# Design review: an antibody Fv against a discoidin domain-containing protein

The target is a discoidin domain-containing protein from a Magnetococcales bacterium, possibly a single domain of it. Its site is mostly loops, mixing exposed aromatic side chains with glutamates and a cluster of arginines.

Target sequence: MLPHRYWRIHITQSTFGATMQVCLYEVEMRGTIGGPDQCDGGVASASHRNDRAYRLFDNNPSEYWINGGPSEDSWFQYDFGAGHDVIVAEIKMLPRGWEESPEDFVLQWSDDGTHFTTVASWSGINDWIGGLEKLFVVPDPPPPPTPPPTTPPWQFRCSGGRVLWRGNPLPNGR

Starting Fv: VH: EVQLVESGGGLVQPGGSLRLSCAASGFTISDTPMHWVRQAPGKGLEWVGWIYTRKGRTDYADSVKGRFTISADTSKNTAYLQMNSLRAEDTAVYYCARHQGGSPSIGYWGQGTLVTVSS VL: DIQMTQSPSSLSASVGDRVTITCRASQDIDDELAWYQQKPGKAPKLLIYSASILESGVPSRFSGSGSGTDFTLTISSLQPEDFATYYCQQSNFSSRTFGQGTKVEIK

Numbering runs sequentially along each chain, and residues without a heavy-chain or light-chain label belong to the target. All structures and outcomes here are predicted; none is measured. Each step is compared with its parent, the best design so far.

## The aromatic surface: F16, W98 and Y64

Step 1 combines heavy-chain T32V+W50Y with light-chain I29W. The original tryptophan rests against F16 and W98, while the threonine grazes M20 and the isoleucine Y64. The design ranks worse. No reliable pose emerges, so contacts cannot explain the loss.

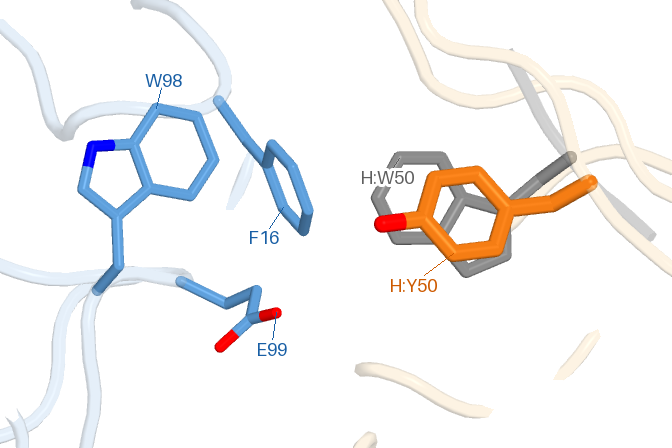
Heavy-chain W50Y beside F16, W98 and E99, with the old side chain gray, the new one orange and target residues blue. Each close-up shows one of several predicted models, with close polar atoms joined by dashes; a bond that most other predictions lack is treated as absent in the text.

Step 2, light-chain N92K, replaces an asparagine hydrogen-bonded to Y64. Predicted affinity rises, and this becomes the parent. The lysine lies against Y64, suggesting that its long aliphatic stem suits the ring better than a short amide does.

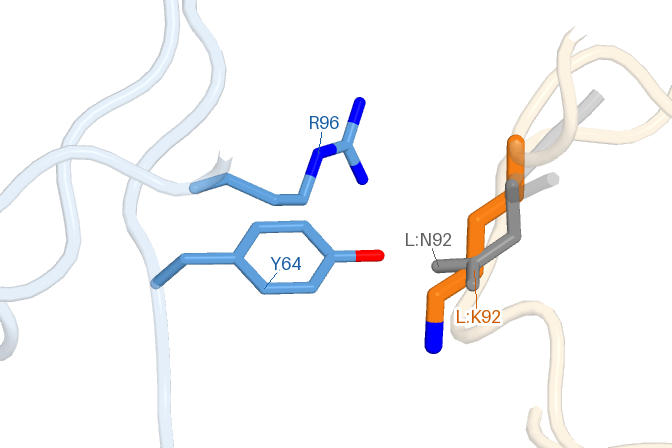
Light-chain N92K with target Y64 and R96.

Step 3 makes heavy-chain Y52L, where tyrosine contacts F16 and W98 and hydrogen-bonds to the G17 backbone. Predicted affinity falls. Leucine keeps both aromatic neighbours but loses the bond, so either the ring or its hydroxyl may matter.

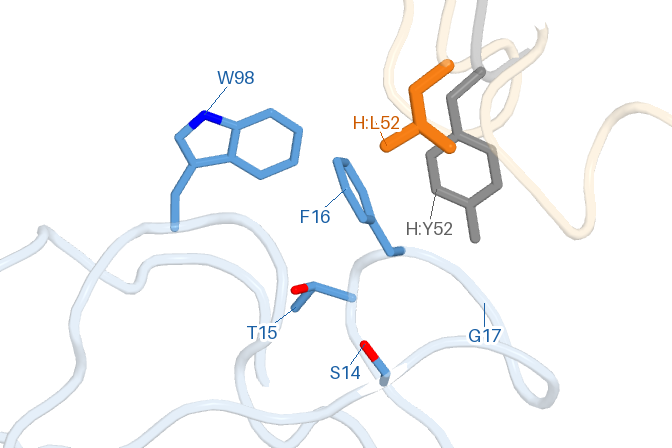
Heavy-chain Y52L among S14, T15, F16, G17 and W98.

In step 4, heavy-chain Y52P+R54K replaces the same tyrosine and an arginine that touches Q13, bonds to the S14 backbone and pairs with E103. The result ranks worse. Proline retains only F16 and lysine only the salt bridge; either reduction could be responsible.

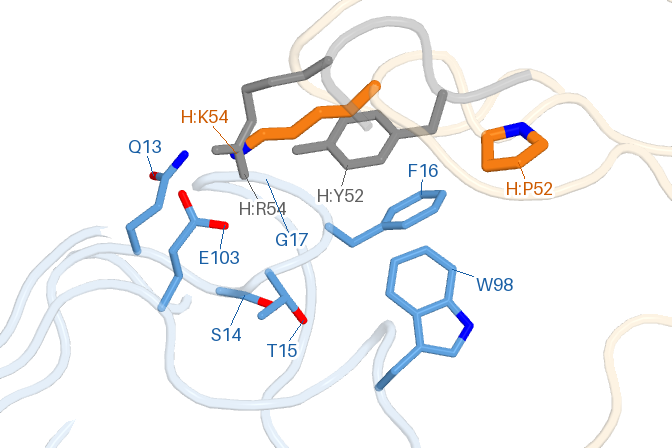
Heavy-chain Y52P+R54K near Q13, S14, F16, W98 and E103.

## The loop from F16 to Q21

Step 5 pairs heavy-chain G102F with light-chain S91T. The glycine, in CDR-H3, skims T19, G68, G69 and P70; the serine has no lasting target contact. The pair ranks better and is carried forward. Phenylalanine spreads over M20, Q21 and G68 to P70, with a backbone hydrogen bond to Q21. That added packing is the likelier cause, since threonine stays off the target, but neither substitution is tested alone.

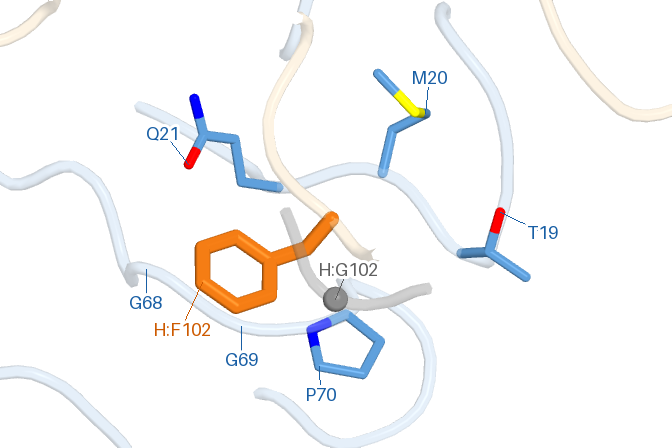
Heavy-chain G102F amid T19, M20, Q21, G68, G69 and P70.

Step 6 is heavy-chain Y52K, at a tyrosine now leaning on F16. Predicted affinity falls sharply. Lysine reaches F16 and W98, but a charge is probably costly in this aromatic setting. A salt bridge from light-chain R96 to target E99 also disappears.

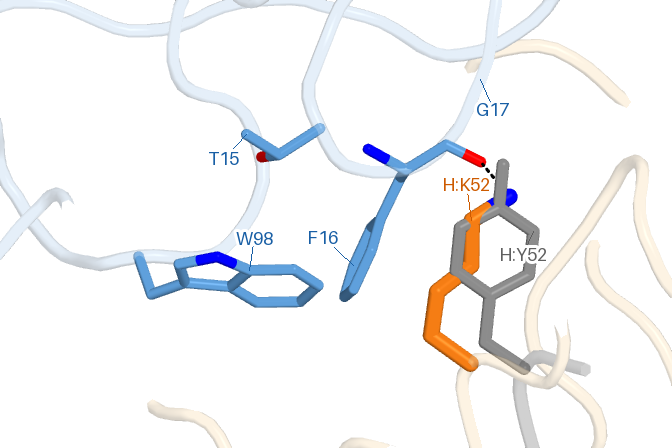
Heavy-chain Y52K with T15, F16, G17 and W98.

Step 7 introduces heavy-chain G101D+P104Y. The glycine brushes T19 and M20, and the proline M20, Q21 and E100. This design ranks worse. Tyrosine gains packing against F16, M20 and E100 and a hydrogen bond to E100, while aspartate stays at the margin. An unpaired carboxylate may outweigh the ring's gains.

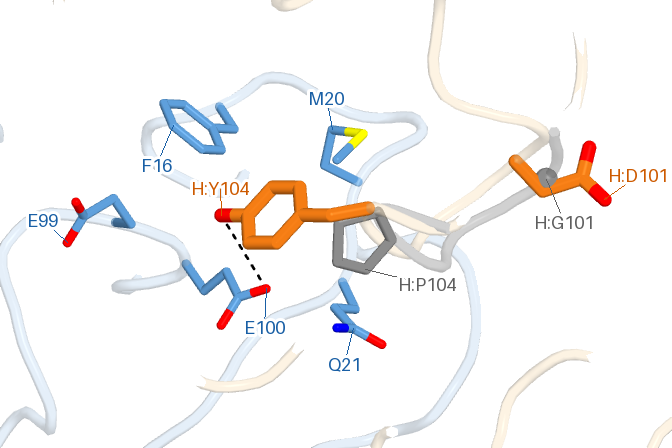
Heavy-chain G101D+P104Y near F16, M20, Q21, E99 and E100.

Step 8 joins heavy-chain Y52F+F102G to light-chain S94T. In the parent, the tyrosine meets F16, the phenylalanine covers M20, Q21 and G68 to P70, and the serine hydrogen-bonds to E99. Predicted affinity falls. The F16 contact survives, but glycine offers only backbone bonds to T19 and Q21, and threonine hardly reaches E99. Lost packing or the lost E99 bond could explain it.

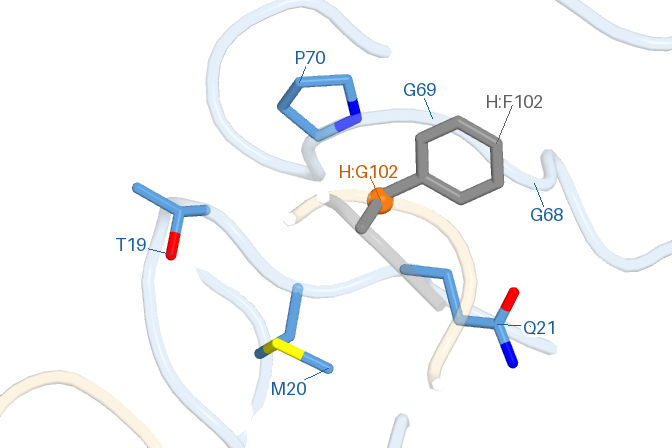
Heavy-chain F102G between T19 to Q21 and G68 to P70.

Step 9 isolates heavy-chain Y52F, removing the hydroxyl from the ring beside F16. The ranking is essentially unchanged, and the parent stays. Phenylalanine still contacts F16. Given the leucine and lysine results, the ring appears to be what matters, and step 8's loss probably involves its other substitutions.

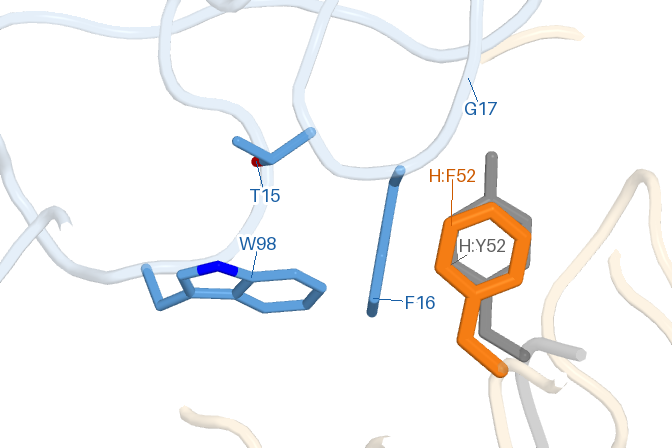
Heavy-chain Y52F beside T15, F16, G17 and W98.

## Charged residues around the site

Step 10 combines heavy-chain W50F+K55W with light-chain D30K. The tryptophan touches F16; the lysine contacts W98 and N126 and pairs with E103; the aspartate pairs with R55 and touches Y64. The combination ranks worse. Phenylalanine shifts to W98, while the new tryptophan and lysine bond to the T15 and S62 backbones, respectively. Both salt bridges vanish, plausibly at a cost those bonds cannot repay.

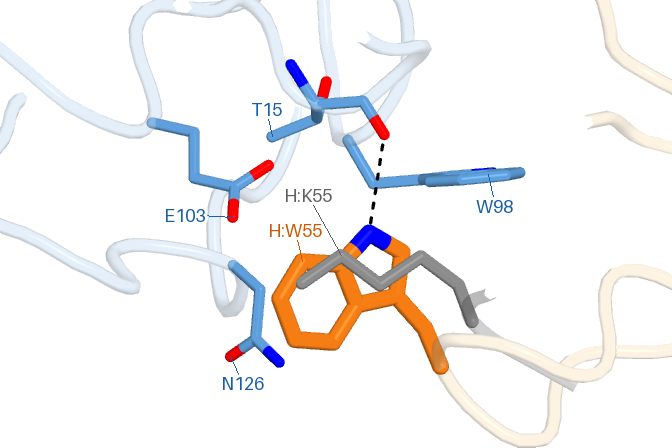
Heavy-chain K55W with T15, W98, E103 and N126.

Step 11, heavy-chain Q100R, alters a residue with no persistent target contact. Predicted affinity holds level, and the parent is retained. Arginine finds no partner either, which likely explains the indifference.

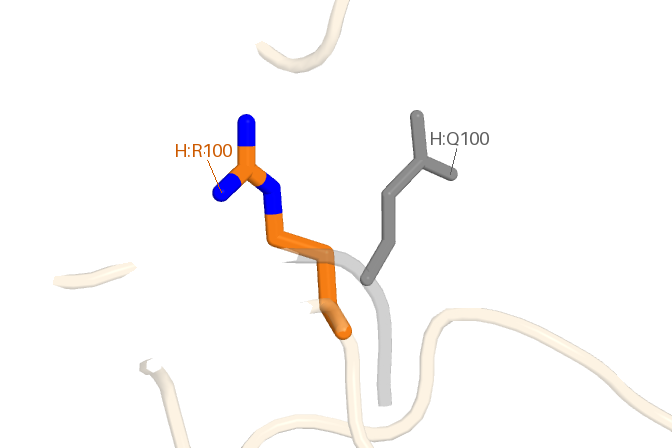
Heavy-chain Q100R, with no target residue near enough to draw.

Step 12 makes heavy-chain R57I+S103D. The arginine lies on W98, and the serine lightly touches M20 and Q21. The design ranks far worse. Isoleucine still meets W98 and aspartate grazes Q21, while light-chain R96 loses its bridge to E99. Making the binder more negative near target glutamates may hurt, though the local contacts hardly explain so large a drop.

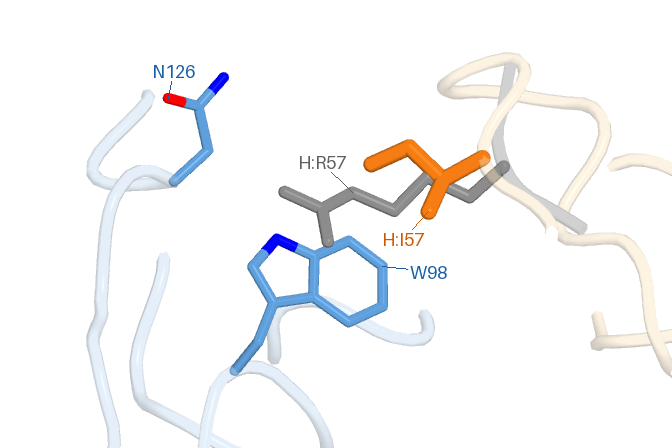
Heavy-chain R57I next to W98 and N126.

## The M20 and E100 patch and its surroundings

Step 13 remodels CDR-H3 with heavy-chain H99Y+F102G+P104Y. The histidine contacts M20, the phenylalanine spans M20, Q21 and G68 to P70, and the proline only skims M20, Q21 and E100. Predicted affinity rises, giving a new parent. Both tyrosines press against F16 and M20; heavy-chain Y104 also meets Q21 and hydrogen-bonds to E100. Glycine makes backbone bonds to T19 and Q21. The two rings may more than replace the one removed, but no substitution earns sole credit, and two of them appear earlier in losing combinations.

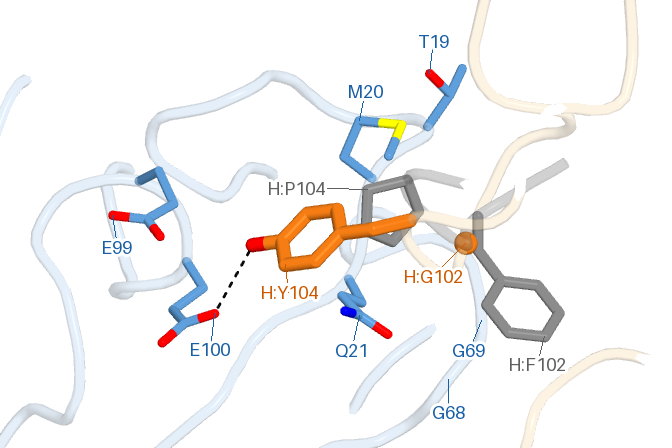
Heavy-chain F102G+P104Y among T19, M20, Q21, G68, G69, E99 and E100.

Step 14 tries heavy-chain P33V+K55H+G101D. The proline sits on F16, the lysine touches W98 and pairs with E103, and the glycine brushes T19 and M20. Predicted affinity falls steeply. Valine keeps F16, histidine trades the salt bridge for hydrogen bonds to E103 and N126, and aspartate presses on T19. The lost ion pair and added acid echo steps 10 and 7, making both plausible causes.

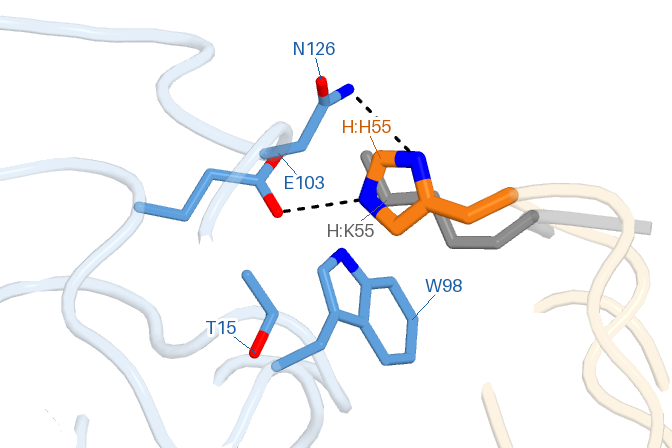
Heavy-chain K55H near T15, W98, E103 and N126.

Step 15 combines heavy-chain R54Q+Y104F with light-chain R96Y. The heavy-chain arginine engages the T15 backbone and E103, the tyrosine bonds to E100 amid its packing, and the light-chain arginine grazes F16. The variant ranks worse. Phenylalanine packs broadly without the E100 bond, glutamine scarcely reaches Q13 and E103, and the new tyrosine has no stable target contact. The missing polar interactions probably matter.

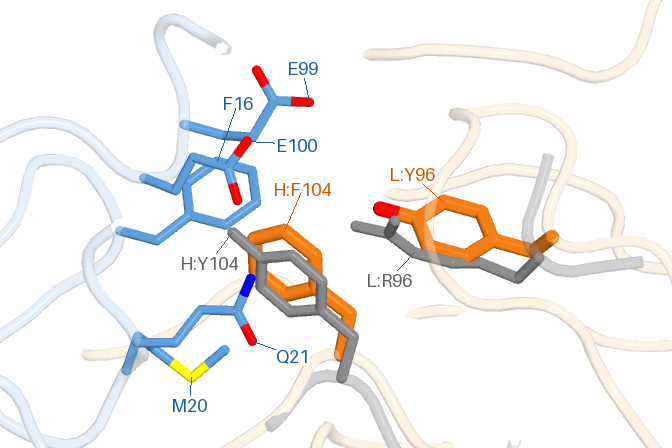
Heavy-chain Y104F and light-chain R96Y with F16, M20, Q21, E99 and E100.

Step 16, light-chain I53S, changes a CDR-L2 residue that makes no sustained contact. It ranks about level and is not adopted. Serine also stays clear of the target, so this position seems to contribute little.

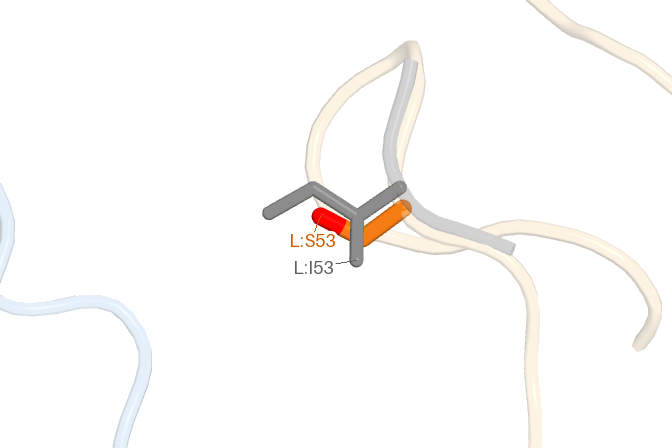
Light-chain I53S, with no target residue within drawing range.

## The whole interface

The best design comes from step 13 and ranks far better than the start, with a confidently predicted interface. It carries heavy-chain H99Y+P104Y and light-chain S91T+N92K.

Final Fv: VH: EVQLVESGGGLVQPGGSLRLSCAASGFTISDTPMHWVRQAPGKGLEWVGWIYTRKGRTDYADSVKGRFTISADTSKNTAYLQMNSLRAEDTAVYYCARYQGGSYSIGYWGQGTLVTVSS VL: DIQMTQSPSSLSASVGDRVTITCRASQDIDDELAWYQQKPGKAPKLLIYSASILESGVPSRFSGSGSGTDFTLTISSLQPEDFATYYCQQTKFSSRTFGQGTKVEIK

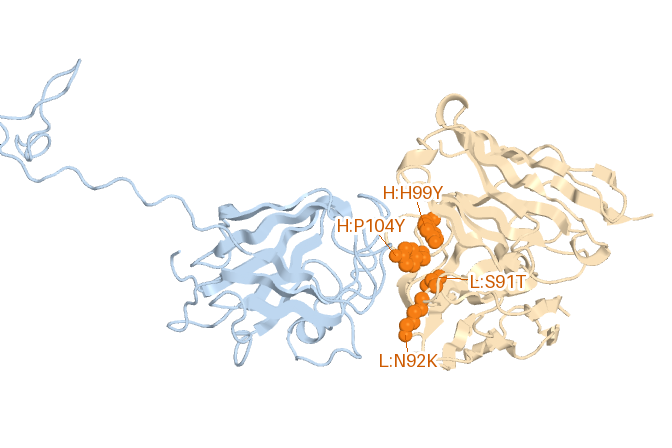
The final complex, with the target pale blue, the binder pale orange and side chains that differ from the start as orange spheres.

The predictions favor aromatic packing around F16 and M20: tyrosine or phenylalanine at heavy-chain 52, the retained heavy-chain P33 and W50, and tyrosines at heavy-chain 99 and 104, the latter bonding to E100. Alongside those tyrosines, heavy-chain G102 holds T19 and Q21 through its backbone.

They also favor complementary charge around this core. Heavy-chain R54 and K55 pair with E103, and heavy-chain R57 covers W98. Light-chain D30, D31 and E32 face target R49, R52, R55 and R96, while light-chain K92 lies along Y64.

Avoid non-aromatic residues at heavy-chain 52. Breaking the salt bridges or placing aspartate at heavy-chain 101 or 103 also looks unfavorable, although that evidence comes only from combined substitutions.